Interviewer: The target is the Mrr-like N-terminal domain-containing restriction system protein from the Parcubacteria group, possibly just one domain of it.

Target sequence: MDNTNFEQKILERMSALEQRVDKLENGGSKTVNAHGVAKKLSIKEFIMTKKLDDDVKRTLAIAYFIEHMENTKPFNTEDLKKAFRLAKISLPLNINDKINMNIRVGRIMEAEEKKDSKKAWELTATGETFVENELNK

Starting minibinder: SRRERLQREADELQREMDAMNPDLEARASSLEATLADMERRGAGVTGADFRAFYRDLGELKRAMIQWQMKLARQRRVRRQI

Computed backbone of the complex, before any changes:
């Protein structure tokens, strides 16, 4: 089974389990997913697997998730702000500063193309490896 | 060569993911069996039963995130070939 088929299979089974347990616990009063489409793992679930002790790291991990799990590449500040809100993590007062700090250490770089007429960014290989290997709980 | 190194890295990631697949399937199957038992018991299902189910579901979700990160890394490696 190729990786995409395996991913879809497990995500669909997880979504079905969530619907069934909700029905059992709440008496079947309402189903959240009426379309039968596999539910993607949320940004909140991803962030909870990570050891994020400052806003520079939080910004990097959120950028990783939207780039690789949601295929938002490149991303701009609005993409990041939306993702922070969905993750229910306090937005840094100056998110551009956190992006620039990640650029300074070589984990984020400016993308070749703007997005929505604004500067846009993407992770470097160093930044990707850092999230994957160094930020796990 | 660089291409050969990248191919070996992609193949290793695939072996790691293949090694994770049976555990992910077993966890999903165990949850499905547990939930089917809970559905049969109906009114006999306790808060402790639900808490244990949600704990085990959370463990499956965390394992699946690790798998997805390996997939993302593999895709990046393959693009460099």
């Amino acid at each position: 089974m190729d990786n995409t088929n395996f991913e879809q299979k497990i995500l669909e089974r997880m979504s079905a389990l969530e619907q069934r347990v909700d029905k059992l616990e709440n008496g079947g009063s309402k189903t959240v997913n009426a379309h039968g489409v596999a539910k993607k793992l949320s940004i909140k679930e991803f962030i909870m697997t990570k050891k994020l002790d400052d806003d520079v790291k939080r910004t990097l991990a959120i950028a990783y998730f939207i780039e690789h799990m949601e295929n938002t590449k490149p991303f701009n500040t609005e993409d990041l702000k939306k993702a922070f809100r969905l993750a229910k993590i306090s937005l840094p007062l100056n998110i551009n500063d956190k992006i620039n700090m990640n650029i300074r250490v070589g984990r984020i770089m400016e993308a070749e193309e703007k997005k929505d007429s604004k500067k846009a960014w993407e992770l470097t290989a160093t930044g990707e490896t850092f999230v994957e290997n160094e930020l796990n709980k | 060569s660089r291409r050969e190194r990248l191919q070996r890295e992609a193949d290793e990631l695939q072996r790691e993911m293949d090694a994770m697949n049976p555990d992910l399937e077993a966890r999903a199957s165990s949850l499905e069996a547990t939930l089917a038992d809970m559905e049969r018991r109906g009114a006999g299902v306790t808060g402790a039963d639900f808490r244990a189910f949600y704990r085990d579901l959370g463990e499956l979700k965390r394992a699946m995130i690790q798998w997805q990160m390996k997939l993302a890394r593999q895709r990046r490696v393959r693009r460099q070939i």

Where is the site?

Designer: The binder's two helices lie along the target's first helix, and the second also reaches a neighbouring patch around the target's Leu41, Lys50 and Tyr64. All structures and effects on binding here are computed predictions, not measurements.

Interviewer: Substitutions are in the binder, and each mutant is compared with the working design, the best so far. How does Ala72Ile affect recognition of the target?

Designer: Predicted recognition is essentially the same. In the second helix, alanine touches the target's His68, and isoleucine also reaches its Tyr64 and Met69. Neighbouring binder residues lose contact with those two, which may offset the gain. Alanine stays.

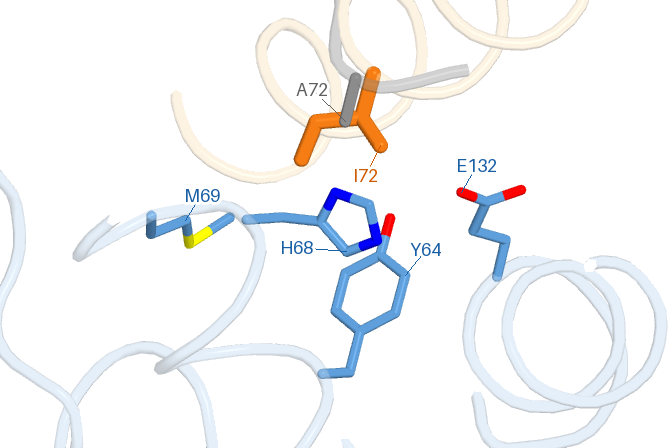
Ala72Ile near the target's Tyr64, His68 and Met69, with the old side chain gray, the new one orange and target residues blue. In every panel, a dashed line is a polar contact in that particular model; the text counts only contacts that most of the models share.

Interviewer: Does Leu24Phe compromise binding?

Designer: No, it is predicted to match the working design. This first-helix leucine already rests against the target's Phe6. The larger ring adds the target's Ile10 without evident benefit, so leucine remains.

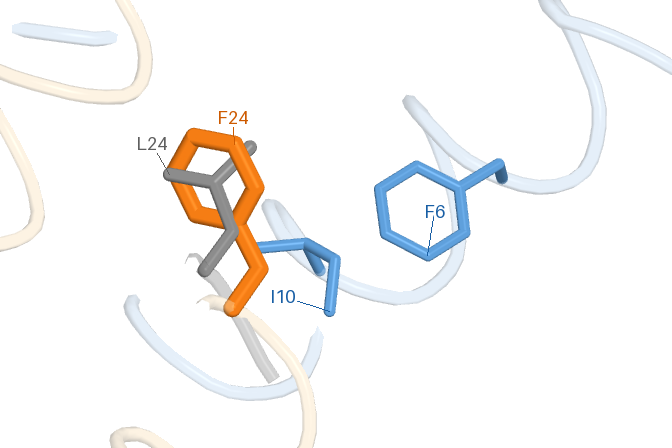
Leu24Phe beside the target's Phe6 and Ile10.

Interviewer: Does Asn21Asp/Arg27Met/Ser30Arg gain or lose affinity?

Designer: Neither; modelled affinity is conserved. All three lie in the first helix. Aspartate touches the target's Phe6 as asparagine does, while positions 27 and 30 make no lasting contact before or after. None is kept.

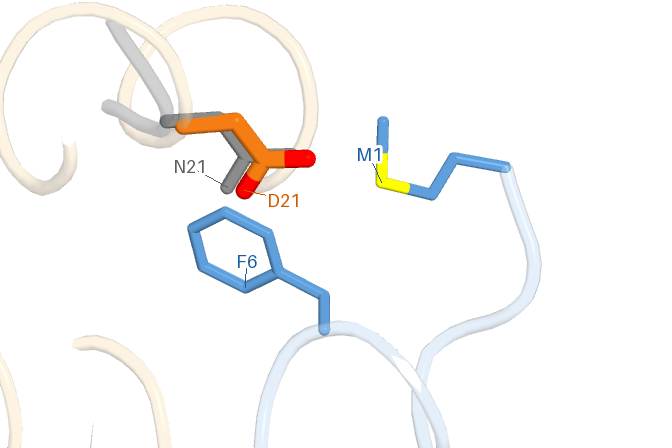
Asn21Asp with the target's Met1 and Phe6.

Interviewer: Would Ala28Lys/Ala36Met/Leu57Asp count as affinity maturation?

Designer: No, predicted affinity stays flat. Lys28 reaches the target's Ile10 and Arg13, which alanine hardly engages, but puts a positive charge beside that arginine. Asp57, in the second helix, likewise brings like charge against the target's Glu18, which leucine only brushes. Position 36 still just grazes the target's Arg20. Added contact and repulsion may cancel, and the working design stands.

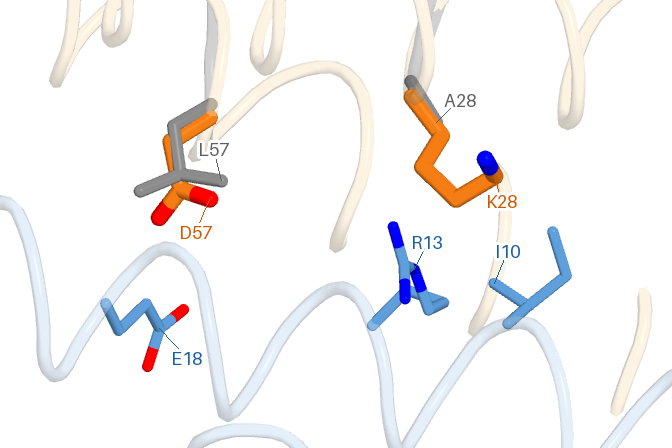
Ala28Lys and Leu57Asp with the target's Ile10, Arg13 and Glu18.

Interviewer: What does Glu39Leu do to recognition?

Designer: It looks unchanged in the prediction. Late in the first helix, a salt bridge to the target's Arg20 gives way to hydrophobic contact with its Leu24. That seems an even trade, and glutamate stays.

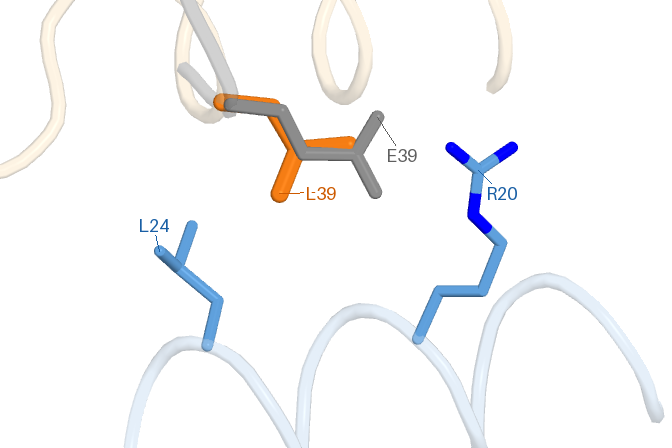
Glu39Leu near the target's Arg20 and Leu24.

Interviewer: Is binding compromised by Gln68Met/Ala72Ile?

Designer: No, it's a predicted improvement. Position 68, in the second helix, gives up a hydrogen bond to the target's Glu7, keeps touching its Met69 and now meets its Leu41. Ile72 contacts the target's Tyr64 as well as His68. Since Ala72Ile alone is neutral, I infer that flexible, nonpolar methionine suits this hydrophobic patch, perhaps with the isoleucine's help. Both enter the working design.

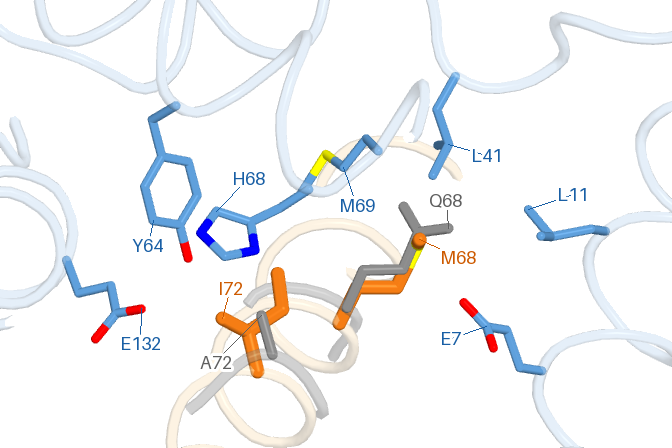
Gln68Met and Ala72Ile among the target's Glu7, Leu41, Tyr64, His68 and Met69.

Interviewer: Which way does affinity go with Leu35Val/Arg62His/Ile72Leu?

Designer: The mutant is expected to lose affinity. Val35 retains leucine's partners on the target, Leu17, Arg20 and Val21, and Leu72 still meets its Tyr64 and His68. His62 keeps the target's Thr49 but lacks arginine's salt bridge to Glu45. The binder's Lys61, Met64 and Met68 also shed nonpolar contacts. The fit may be looser, but no single substitution can be blamed, and all are dropped.

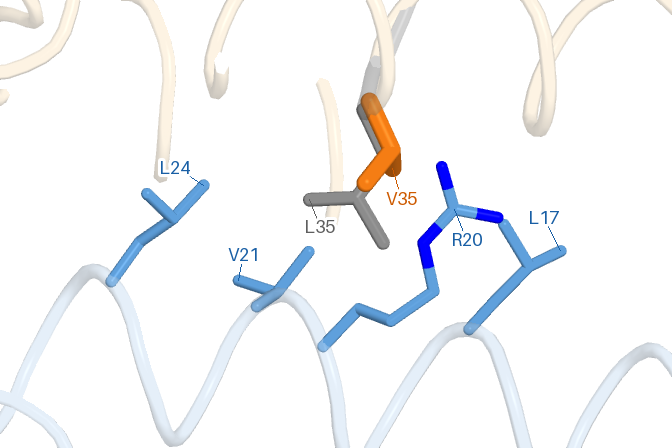
Leu35Val with the target's Leu17, Arg20, Val21 and Leu24.

Interviewer: Is Phe50Tyr an affinity-maturing change?

Designer: No, computed affinity holds level. Early in the second helix, either ring lies against the target's Val21, Leu24 and Glu25. The hydroxyl finds no new partner, and phenylalanine stays.

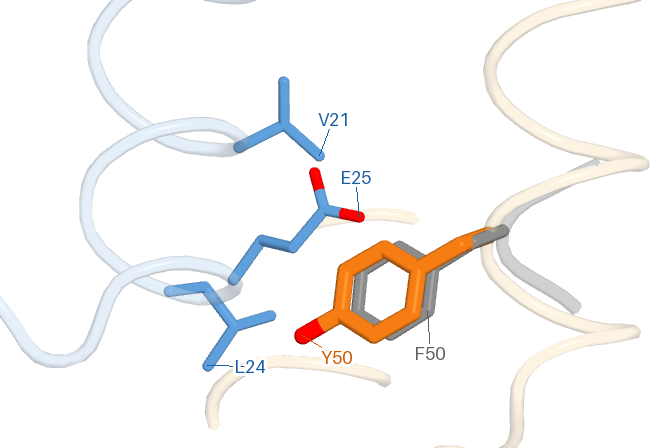
Phe50Tyr against the target's Val21, Leu24 and Glu25.

Interviewer: Could you explain the effect of Tyr54Arg on recognition?

Designer: Modelled recognition is much the same. Tyrosine, one helical turn along, touches the target's Val21 and hydrogen-bonds to its Glu25. Arginine keeps Val21 and forms salt bridges with the target's Asp22 and Glu25. Either seems to suit this acidic spot, so tyrosine remains.

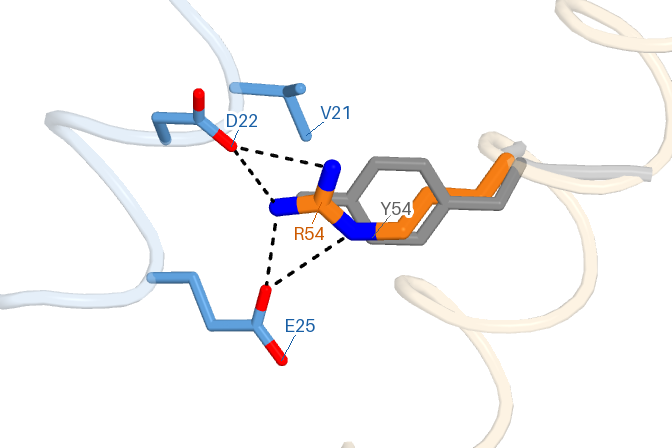
Tyr54Arg with the target's Val21, Asp22 and Glu25.

Interviewer: Does Ser29Arg weaken binding?

Designer: No, predicted binding is comparable. This first-helix serine's hydrogen bond to the target's Arg13 is replaced by two positive charges close together. The contacts don't explain why that is tolerated. Serine stays.

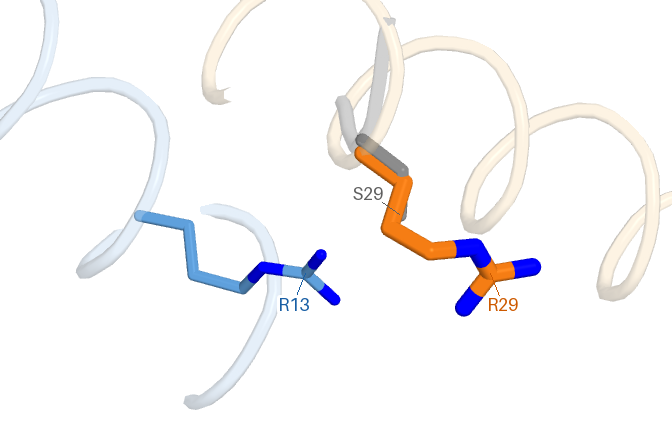
Ser29Arg beside the target's Arg13.

Interviewer: Does the Gln74Lys mutant gain affinity or lose it?

Designer: Neither, according to the prediction. Late in the second helix, glutamine hydrogen-bonds to the target's Asn3, which lysine scarcely reaches. The binder's Arg62 also loses its bridge to the target's Glu45. Neither link appears essential, though glutamine is retained.

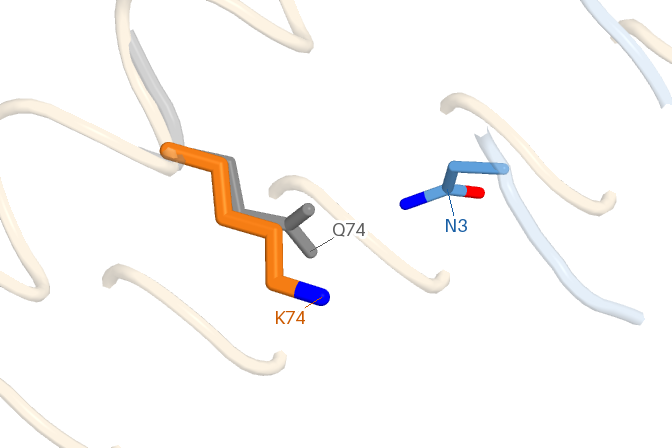
Gln74Lys near the target's Asn3.

Interviewer: Would Met69Glu mature affinity?

Designer: Yes, predicted affinity rises. This second-helix methionine leans on the target's Lys50 and Tyr64. Glutamate gives up the tyrosine and forms a salt bridge with the lysine, so complementing that charge seems worth more than the nonpolar contact. Glu69 joins the working design.

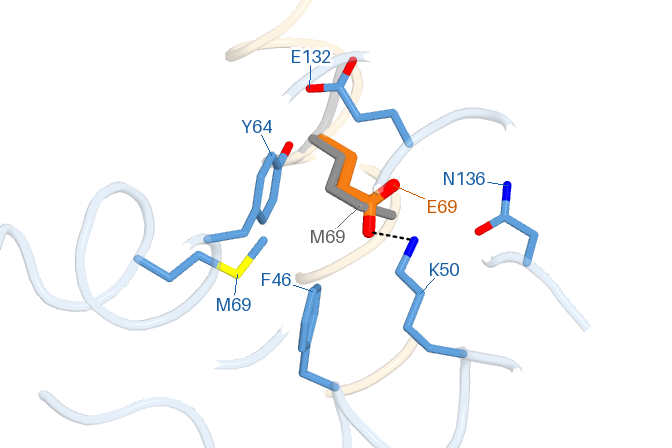
Met69Glu with the target's Phe46, Lys50 and Tyr64.

Interviewer: How does recognition fare with Glu25Asp/Met68Gln?

Designer: It suffers badly in the prediction. At the binder's position 25, in the first helix, the shorter aspartate keeps the salt bridge to the target's Lys9 and adds one to Arg13, but loses Phe6. Gln68 recovers its hydrogen bond to the target's Glu7 while leaving Leu41 and Met69. Lost packing may outweigh the polar gains, at either position or both. Neither is kept.

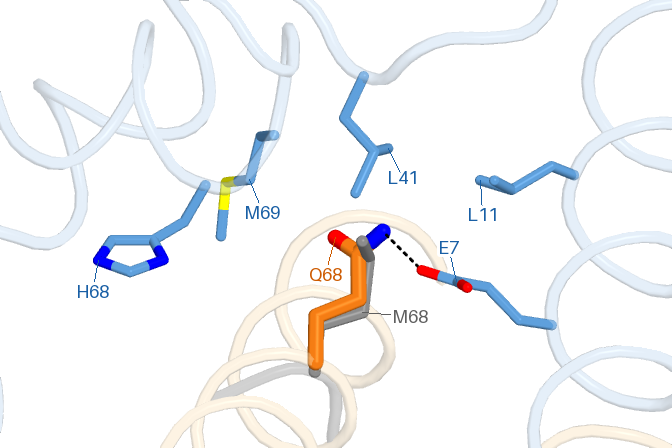
Met68Gln among the target's Glu7, Leu41 and Met69.

Interviewer: Does Ala10Val/Ala28Leu/Glu32Asn compromise binding?

Designer: No, modelled binding improves. In the first helix, Val10 stays clear of the target, like the alanine before it. Leu28 reaches the target's Ile10, Arg13 and Met14, where alanine makes little contact. Asn32 trades glutamate's contacts with the target's Arg13 and Leu17 for a hydrogen bond to Arg20, while the binder's Glu25 picks up a bridge to Arg13. Filling the space at 28 without adding charge is a plausible cause, but it isn't isolated. All three are carried forward.

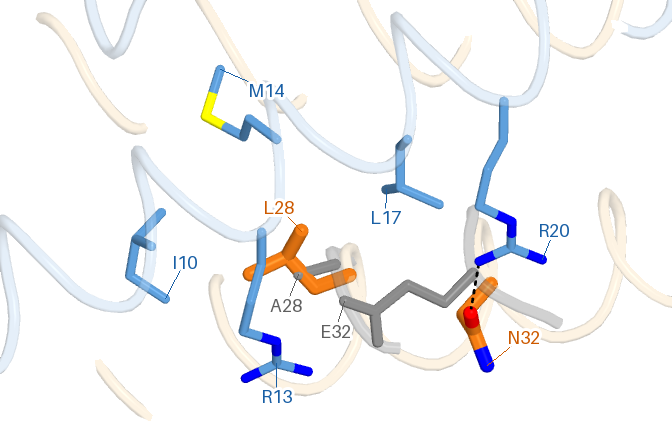
Ala28Leu and Glu32Asn along the target's Ile10, Arg13, Met14, Leu17 and Arg20.

Interviewer: Is affinity gained or lost with Glu69Met?

Designer: Predicted affinity is lost. Methionine touches the target's Lys50, Tyr64 and Glu132 but cannot make glutamate's salt bridge to Lys50. This reversal supports the idea that the charge pair matters more than broader contact. Glu69 stays.

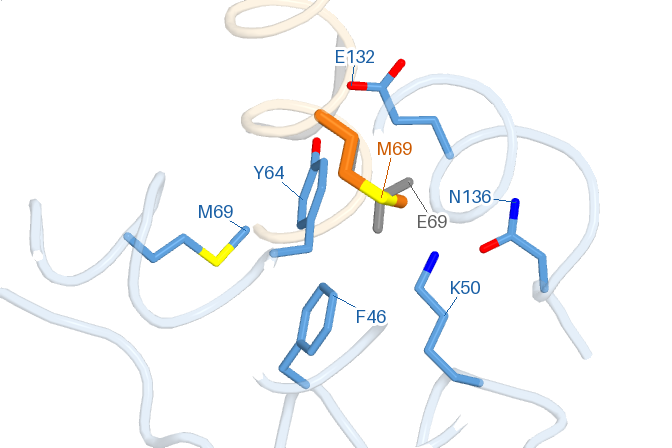
Glu69Met with the target's Lys50, Tyr64 and Glu132.

Interviewer: Would you call Leu28Ile affinity-maturing?

Designer: No, expected affinity stays flat. Isoleucine keeps the target's Ile10 and Arg13 but misses its Met14. The exact branching seems to matter little, and leucine remains.

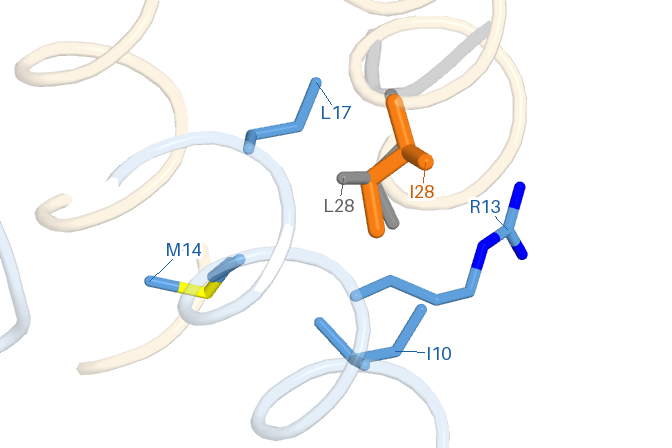
Leu28Ile near the target's Ile10, Arg13 and Met14.

Interviewer: What happens to recognition with Asn21Asp/Tyr54Arg/Met68Gln?

Designer: Predicted recognition suffers. Asp21 still touches the target's Phe6. Arg54 bridges to the target's Asp22 and Glu25, this time without tyrosine's contact with Val21. Gln68 again exchanges the target's Leu41 for a hydrogen bond to Glu7. The first two substitutions are tolerated in earlier mutants, so losing Met68 is the likeliest cause, though the background differs. None is adopted.

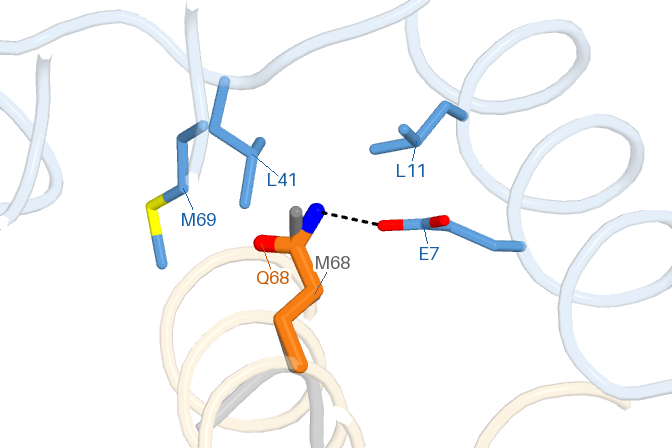
Met68Gln with the target's Glu7, Leu11, Leu41 and Met69.

Interviewer: Does Glu25Gln/Lys61Arg/Met64Glu impair binding?

Designer: Yes, severely, in the prediction. Gln25 keeps the target's Phe6 but loses both salt bridges, to Lys9 and Arg13. Midway along the second helix, Arg61 retains lysine's bridge to the target's Glu18 but loses the one to Glu45 and the contact with Leu41. Glu64 drops methionine's contacts with the target's Glu7 and Met14 and puts a charge among its Ile10, Leu11 and Leu41. Burying a carboxylate is usually costly, but any of the three could contribute. The working design stands.

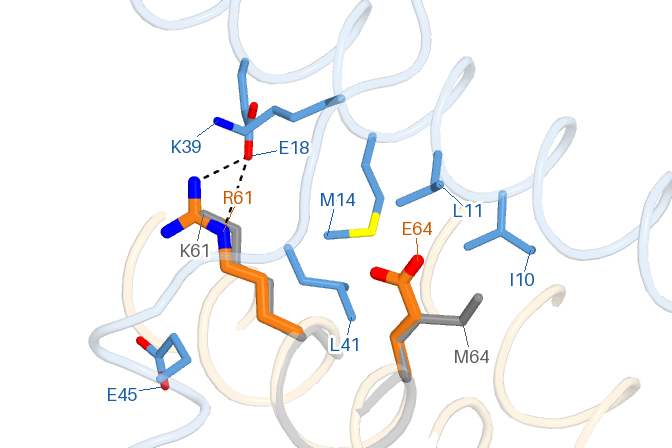
Met64Glu and Lys61Arg among the target's Ile10, Leu11, Glu18, Leu41 and Glu45.

Interviewer: Does Glu25Lys/Glu69Arg/Leu71Lys gain or lose affinity?

Designer: It loses a great deal of predicted affinity. Lys25 still touches the target's Phe6 but forfeits the bridges to Lys9 and Arg13. Arg69 loses the bridge to the target's Lys50 and finds no stable partner. Lys71 swaps leucine's contact with the target's Asn3 for a bridge to Glu7, and the binder's Lys61 lets go of the target's Leu41 and Glu45. Reversing two charges that face basic residues probably does much of the damage. None is kept.

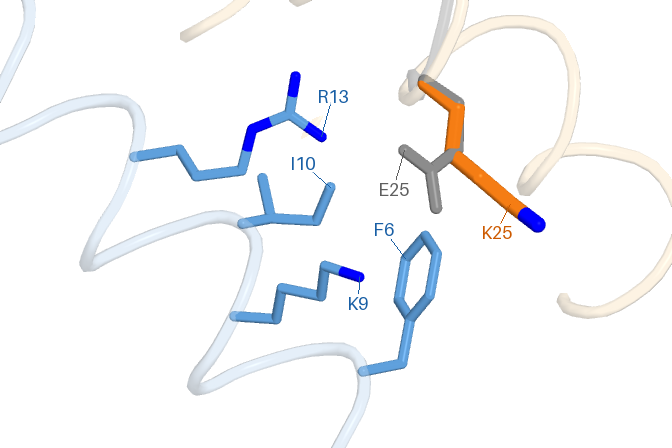
Glu25Lys near the target's Phe6, Lys9, Ile10 and Arg13.

Interviewer: Which design comes out best overall?

Designer: The one carrying Ala10Val/Ala28Leu/Glu32Asn/Gln68Met/Met69Glu/Ala72Ile. It is predicted to bind far better than the start, with a confidently modelled interface.

Its sequence: SRRERLQREVDELQREMDAMNPDLEARLSSLNATLADMERRGAGVTGADFRAFYRDLGELKRAMIQWMEKLIRQRRVRRQI

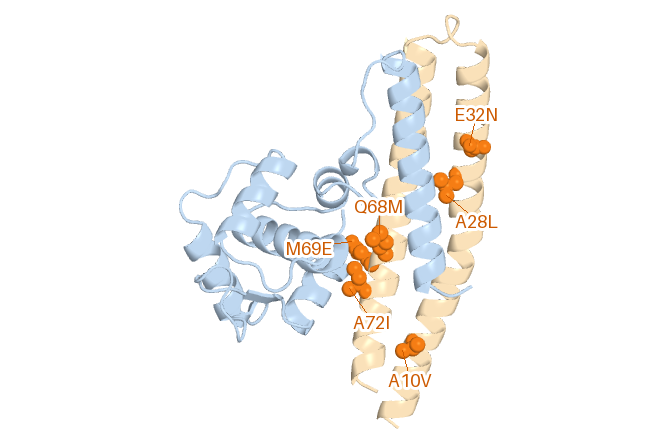
The whole final complex, with the target pale blue, the binder pale orange and side chains that differ from the start as orange spheres.

Interviewer: So what does this target want from a binder?

Designer: The predictions favor a hydrophobic core with matched charges around it. The binder's Met64 and Met68 cover the patch around the target's Leu41, with Ile72 alongside, and leucine or isoleucine at 28 sits against the target's Ile10 and Arg13. The binder's Leu35, Phe50 and Trp67 extend the contact along the target's first helix, though their individual worth is not established.

The clearest single preference is glutamate at binder position 69, facing the target's Lys50. Glutamate also looks favored at binder position 25, where it reaches the target's Phe6, Lys9 and Arg13, and lysine at 61, between the target's Glu18 and Glu45, although both are only ever replaced alongside other substitutions.

The predictions argue against positive charge at binder positions 25 and 69, a buried charge at 64 and a return to glutamine at 68, with the same caveat about combined changes. The single substitutions at binder positions 24, 29, 39, 50, 54 and 74 make little predicted difference, so an extra contact or salt bridge is not automatically a gain.